Researcher: The target is AbiEi, an abortive infection protein from Bifidobacterium longum, or possibly one domain of it. The site spans helices and loops toward the end of the chain.

Target sequence: MRKVADNRFAIGLASAITMFGHTVRVYDLERTICDLFRSRSTVDPQDLQSAFQNYMRSAHTDLVKLMNYAHEFRLVNVMRPYLEAVMPA

Starting minibinder: MRRYSREELRRIVREAIREAQEAYRRGELSFNAGLQLYLIKRLGEDWWEVVYRVGSDQLARFGEAWLDPEEPSEEDVDRFAENLYRLIEEARRR

The predicted pose of the binder on its target:
Amino acid sequence: MRKVADNRFAIGLASAITMFGHTVRVYDLERTICDLFRSRSTVDPQDLQSAFQNYMRSAHTDLVKLMNYAHEFRLVNVMRPYLEAVMPA
Amino acid sequence: MRRYSREELRRIVREAIREAQEAYRRGELSFNAGLQLYLIKRLGEDWWEVVYRVGSDQLARFGEAWLDPEEPSEEDVDRFAENLYRLIEEARRR
Repeated sequence: MRKVADNRFAIGLASAITMFGHTVRVYDLERTICDLFRSRSTVDPQDLQSAFQNYMRSAHTDLVKLMNYAHEFRLVNVMRPYLEAVMPA
Repeated sequence: MRRYSREELRRIVREAIREAQEAYRRGELSFNAGLQLYLIKRLGEDWWEVVYRVGSDQLARFGEAWLDPEEPSEEDVDRFAENLYRLIEEARRR
């Protein structure tokens, strides 16, 4: 039974097909970024910055989706400086 | 949070598209990331107020819009700007 307080478990969960034809569930890039920020106290800040920059270079970057997930995890304020650091001059 | 006209938002969107295309051409950002970053820059604090005020479902609906990374059609640009207008107006009502 899924806990009511943990409805956020499925945020960003998608399906993928392995090379052997099996369906598996994986988190999208936006959820992965959120999970890094959720555990930021145990992650080197330089690695966190690098992960965010690599995400920003992705062809499928979706900042609106990222902000949506961040809202659900109460990470908007934490992420804002990282987003602003990559803003063009 | 200030009020934007549809015409004003179309101009903001077109300018952000040009900037995103330039950054994409230079290899600095993906087009999608650049478009969103330049919109955030132009809207400033109003963008953050939208993020703080609207619900997750409303942000997701806005994020479903797709623009051609190289040459979005005028119809797609108008649709994207209308979606942005509605999102901002929803935030203003909150």

Modeller: All structures and binding effects here are computed, and none is an experimental finding. Swaps are always in the binder, and each step is compared with the working design, the best so far.

Researcher: Take A33I/I40R/L59V. Ala33 touches target Thr61, Ile40 target Met87, and Leu59 target Asn68. How does it stack up?

Modeller: Far behind the start in predicted binding, with no reliable pose. Putting a charge beside methionine may hurt, but the three swaps can't be separated.

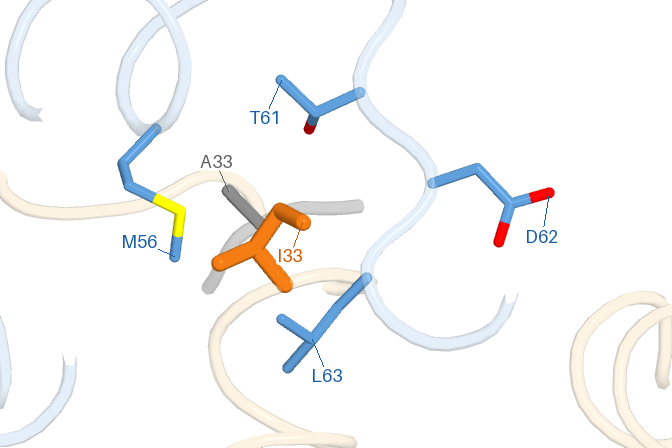
A33I near target Met56, Thr61 and Leu63, with the old side chain gray, the new one orange and target residues blue. In every panel, a dashed line is a polar contact in that particular model; the text goes by what most predictions agree on, which may be fewer bonds.

Researcher: Lys41 lies against target Met87 and hydrogen-bonds to the backbone of Pro88 and Ala89. Is K41V an upgrade?

Modeller: No, a predicted downgrade, and its placement is uncertain. Valine is short and has no side-chain donor, so it probably cannot hold that loop.

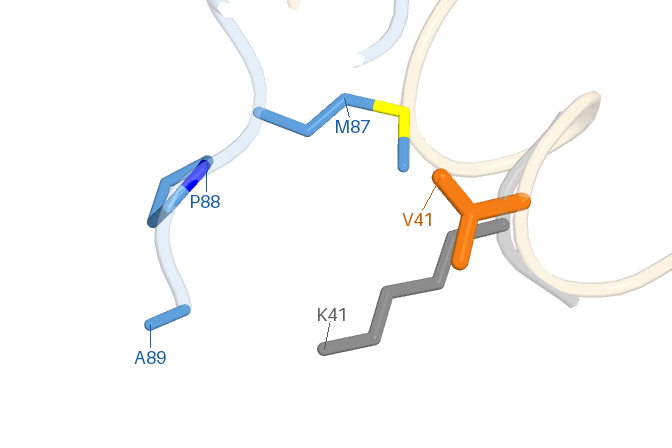
K41V beside target Met87, Pro88 and Ala89.

Researcher: Leu37 nestles among target Met56, Leu63, Leu83 and Pro88. Your verdict on L37E?

Modeller: Much looser, as modelled, with no dependable pose. Burying a carboxylate among oily side chains likely costs too much.

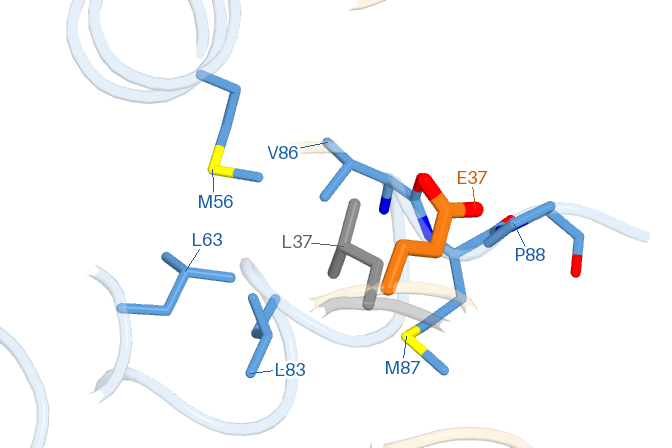
L37E overlaid on the earlier pose, near target Met56, Leu63, Leu83 and Pro88.

Researcher: Trp48 contacts target Met67, Val76, Arg80 and Leu83. Which way does binding move with W48Y?

Modeller: Upward, by prediction, so this becomes the working design. Tyr48 keeps Arg80 and Leu83, while binder Val51 loses target Val76 and binder Ser56 no longer rests on target Glu72. The smaller ring may seat more easily, though the contacts don't explain the gain.

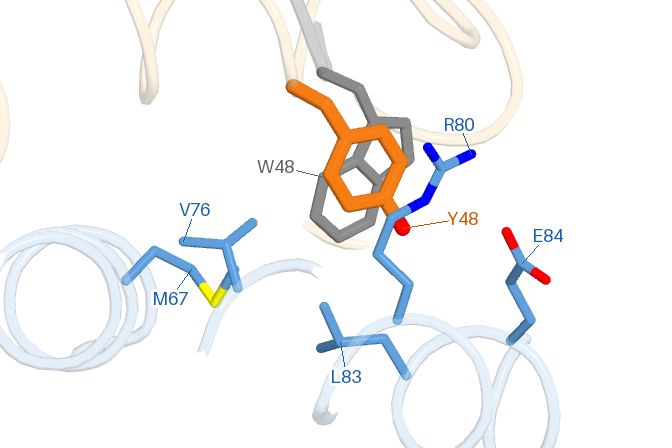
W48Y among target Met67, Val76, Arg80 and Leu83.

Researcher: Would L37I/Y48F/G63P disrupt binding? Leu37 now meets target Leu63 and Val86 through Pro88, Tyr48 meets target Arg80 and Leu83, and Gly63 grazes target Asp62 and Val64.

Modeller: Yes, severely in the prediction, and no convincing complex forms. Changed branching, a lost hydroxyl or a stiffer loop could each be responsible.

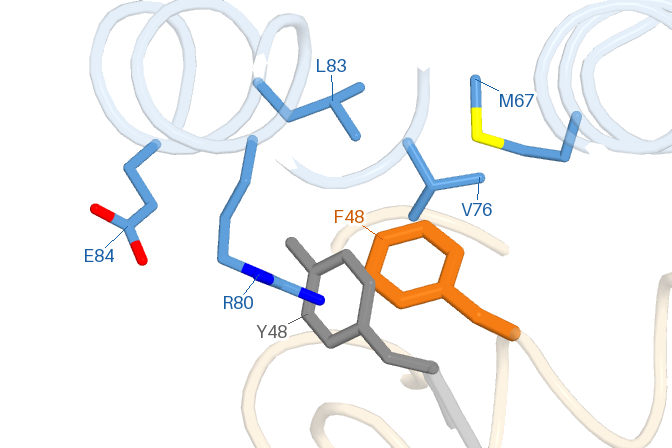
Y48F near target Met67, Arg80 and Leu83.

Researcher: Val51 rests on target Met67. How does V51A compare?

Modeller: It is predicted to fall far behind, without a settled pose. Alanine probably leaves too little nonpolar surface against the methionine.

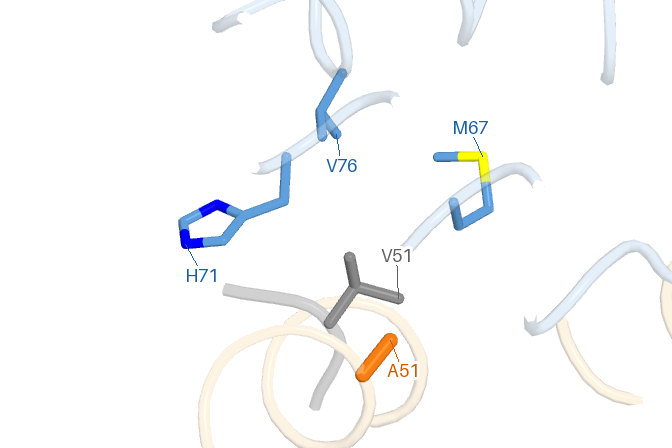
V51A near target Met67, His71 and Val76.

Researcher: Glu45 forms a salt bridge with target Arg80. Is E45M an improvement?

Modeller: No, a large computed downgrade, with no trustworthy placement. Neutral methionine cannot pair with arginine's charge, which suggests the bridge matters.

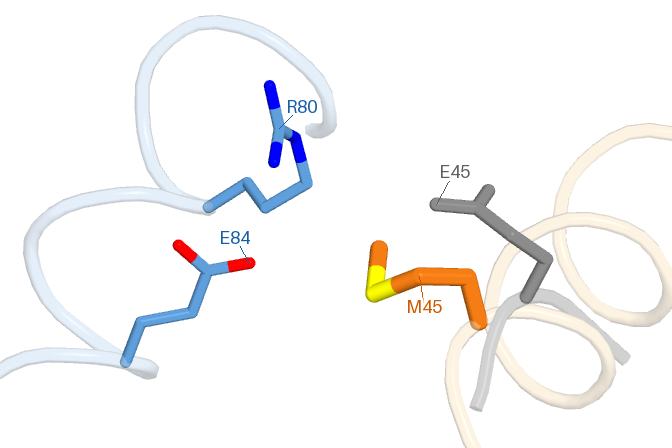
E45M beside target Arg80 and Glu84.

Researcher: Back to Val51, on target Met67. Is V51E tighter, looser or the same?

Modeller: Far looser in the model, and the pose is unresolved. Taken with the alanine result, this suggests the spot needs both some bulk and a nonpolar surface.

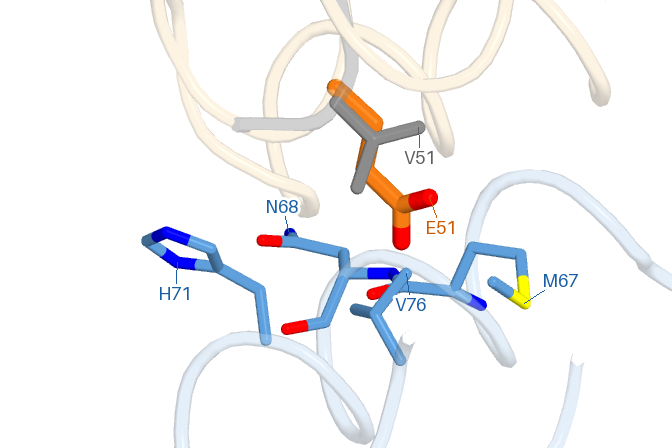
V51E overlaid on the earlier pose, near target Met67, Asn68 and His71.

Researcher: Y38P/E45W/V51A changes Tyr38 on target Pro88, Glu45 on target Arg80, and Val51 on target Met67. Where does binding go?

Modeller: Steeply downward, by prediction, leaving no credible pose. V51A was already costly alone. Losing the salt bridge and putting proline in a helix may add to that.

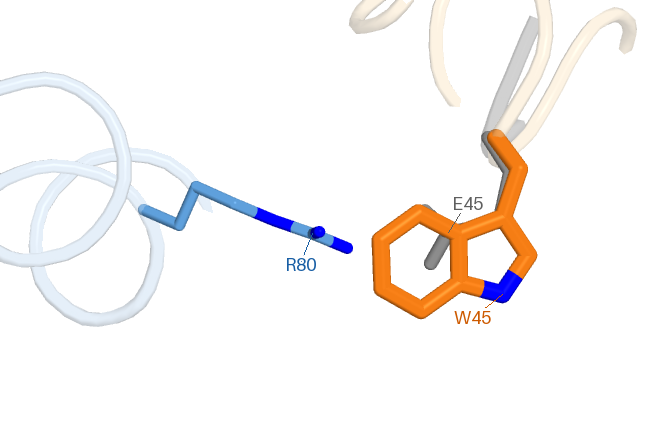
E45W overlaid on the earlier pose, beside target Arg80.

Researcher: Would Y38E/L59F/A60P disturb binding? Tyr38 covers target Pro88, Leu59 meets target Val64 and Asn68, and Ala60 just brushes that asparagine.

Modeller: Yes, predicted binding is badly disrupted, and the binder has no clear position. Proline could distort the fourth helix, or glutamate could be a poor partner for target Pro88, but neither is isolated.

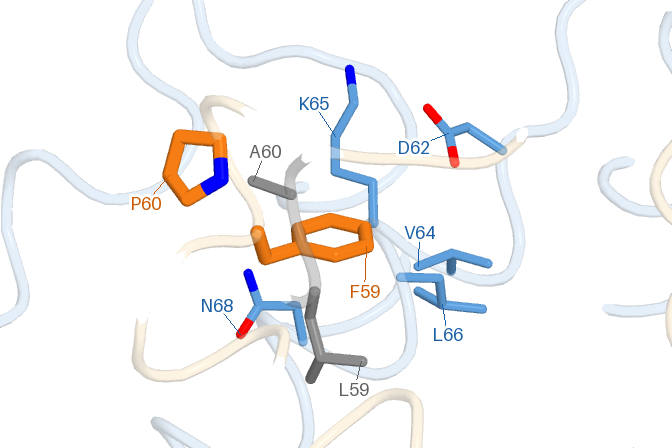
L59F and A60P overlaid on the earlier pose, near target Val64 and Asn68.

Researcher: Binder Glu64 sits in a loop, with no steady target contact. How does E64P stack up?

Modeller: Ahead in predicted binding, so it joins W48Y in the working design. Pro64 only skims target Thr61 and Asp62. Binder Ser30 gains a hydrogen bond to the target's Met56 backbone, and Val51 reaches target Asn68. Binder Tyr52 and Ser56 lose hydrogen bonds to target Asn77 and Asn68, respectively. Proline may steady the loop, or removing an acid near target Asp62 may help.

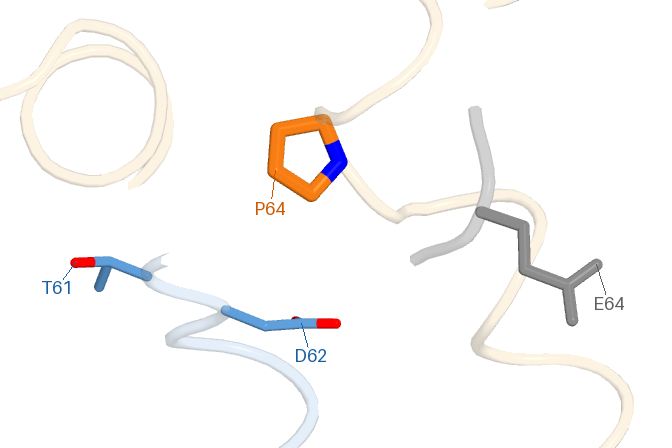
E64P near target Thr61 and Asp62, with the old binder overlaid on the new pose.

Researcher: Asn32 hydrogen-bonds to the target's Ala59 backbone and leans on its Thr61. Is N32S an upgrade?

Modeller: No, a big predicted downgrade. Ser32 bonds to the target's Thr61 backbone instead, and binder Leu37 loses target Pro88. The shorter side chain may shift how the helix sits.

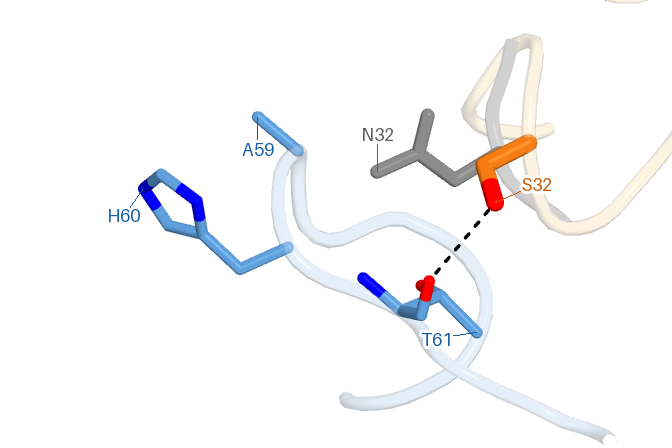
N32S beside target Ala59, His60 and Thr61.

Researcher: Lys41 now hydrogen-bonds to the target's Ala89 backbone. Your verdict on K41Y?

Modeller: Much looser, as computed, with no reliable arrangement. Like valine, tyrosine lacks the flexible reach and positive charge that seem to suit the target's tail.

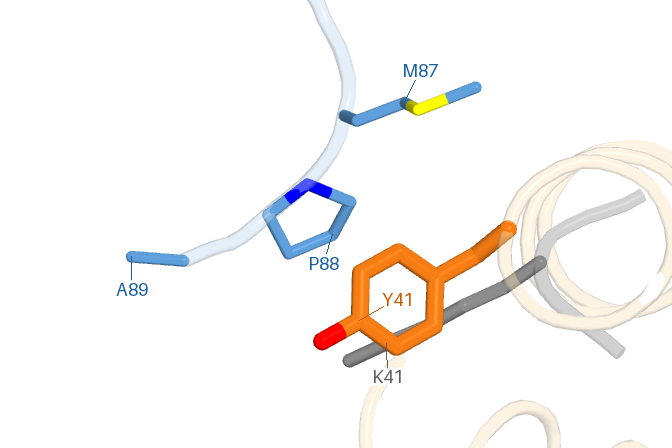
K41Y near target Met87, Pro88 and Ala89.

Researcher: Leu37 currently touches target Met56, Leu63, Leu83, Met87 and Pro88. Which direction does L37N take binding?

Modeller: Sharply downward in the prediction, with the pose in doubt. Asparagine is neutral, so polarity itself, shared with glutamate, looks unwelcome here.

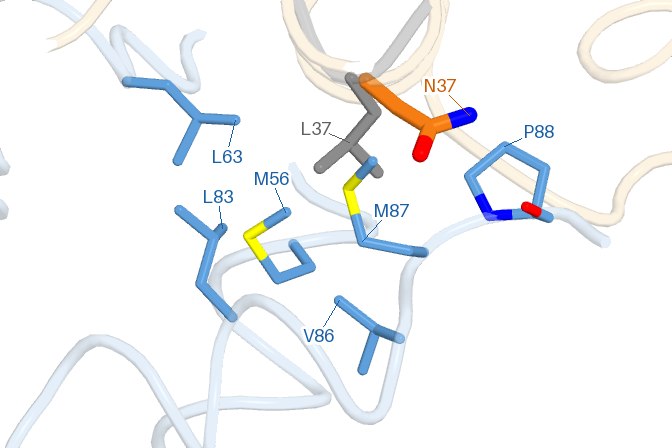
L37N overlaid on the earlier pose, among target Met56, Leu63, Leu83 and Met87.

Researcher: Would L29V/Y52F/R61L disrupt binding? Leu29 grazes target Met56, Tyr52 lies on target His71 and Val76, and Arg61 has no lasting target contact.

Modeller: Yes, heavily, according to the model, which finds no firm placement. The old contacts offer no clear explanation.

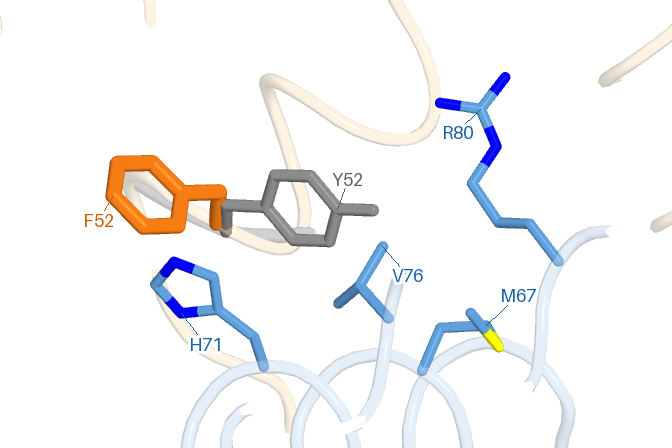
Y52F overlaid on the earlier pose, near target His71 and Val76.

Researcher: And L29V/L37A/Y52F? Leu29 and Tyr52 start from those same contacts, and Leu37 from its nonpolar patch around target Leu63 and Met87. How does it compare?

Modeller: It is predicted to come out ahead, and all three swaps enter the working design. Val29 settles against target Met56 and Pro88, Ala37 keeps only Met87 and Pro88, and Phe52 retains His71 and Val76. Binder Tyr38 gains target Ala89, and Lys41 regains target Met87 and the Pro88 backbone, while Tyr48 loses target Leu83.

A small nonpolar residue at 37 may let the target's tail settle closer. The previous step shared two of these swaps, so R61L may have hurt there, L37A may help here, or both.

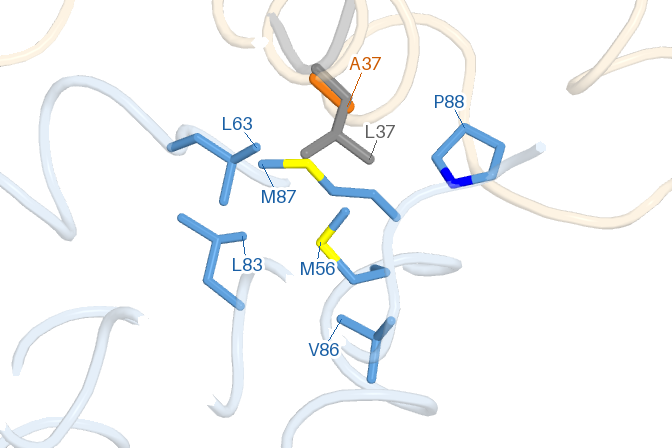
L37A near target Met56, Leu63, Met87 and Pro88.

Researcher: Is Q36L/K41H/Y48D an upgrade? Gln36 touches target Leu63 and Val64, Lys41 holds target Met87 and Pro88, and Tyr48 meets target Met67 and Arg80.

Modeller: No, a major predicted downgrade, lacking a believable pose. Losing lysine's reach or the aromatic ring could explain it, though the effects are entangled.

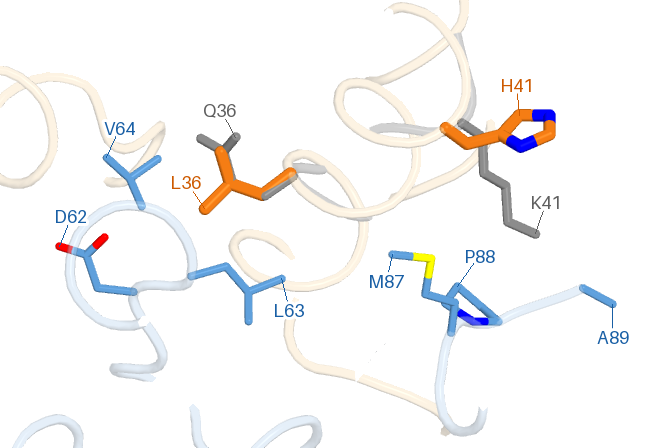
K41H and Q36L overlaid on the earlier pose, near target Leu63, Val64, Met87 and Pro88.

Researcher: Which design is best overall?

Modeller: The one carrying L29V/L37A/W48Y/Y52F/E64P. Its predicted binding is far better than the start's, and its interface is modelled with confidence.

Final sequence: MRRYSREELRRIVREAIREAQEAYRRGEVSFNAGLQAYLIKRLGEDWYEVVFRVGSDQLARFGPAWLDPEEPSEEDVDRFAENLYRLIEEARRR

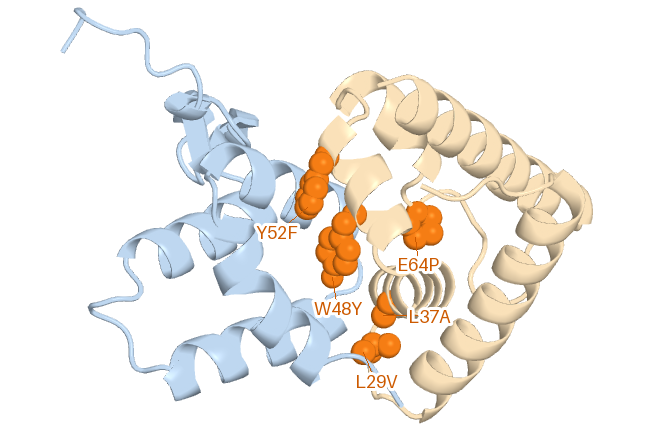
The final complex, with the target pale blue, the binder pale orange and side chains changed from the start as orange spheres.

Researcher: So what does this target want from a binder?

Modeller: The predictions favor nonpolar cover with a few well-placed polar anchors. Binder Val29, Ala37, Tyr38 and Ile40 cover the patch around target Met56, Met87 and Pro88. Position 37 can be leucine or alanine, but polar residues fare poorly. Along the target's helices, the predictions favor valine at 51 against Met67, tyrosine over tryptophan at 48, and an aromatic ring at 52 beside His71 and Val76. Proline suits binder loop position 64.

The favored anchors are Asn32 for the target's Ala59 backbone, a long, flexible Lys41 for its tail, and an acidic Glu45 for its Arg80. Avoid shortening Asn32, replacing Lys41, neutralizing Glu45, or shrinking or charging Val51. Prolines inside helices also look risky, though they appear only alongside other swaps.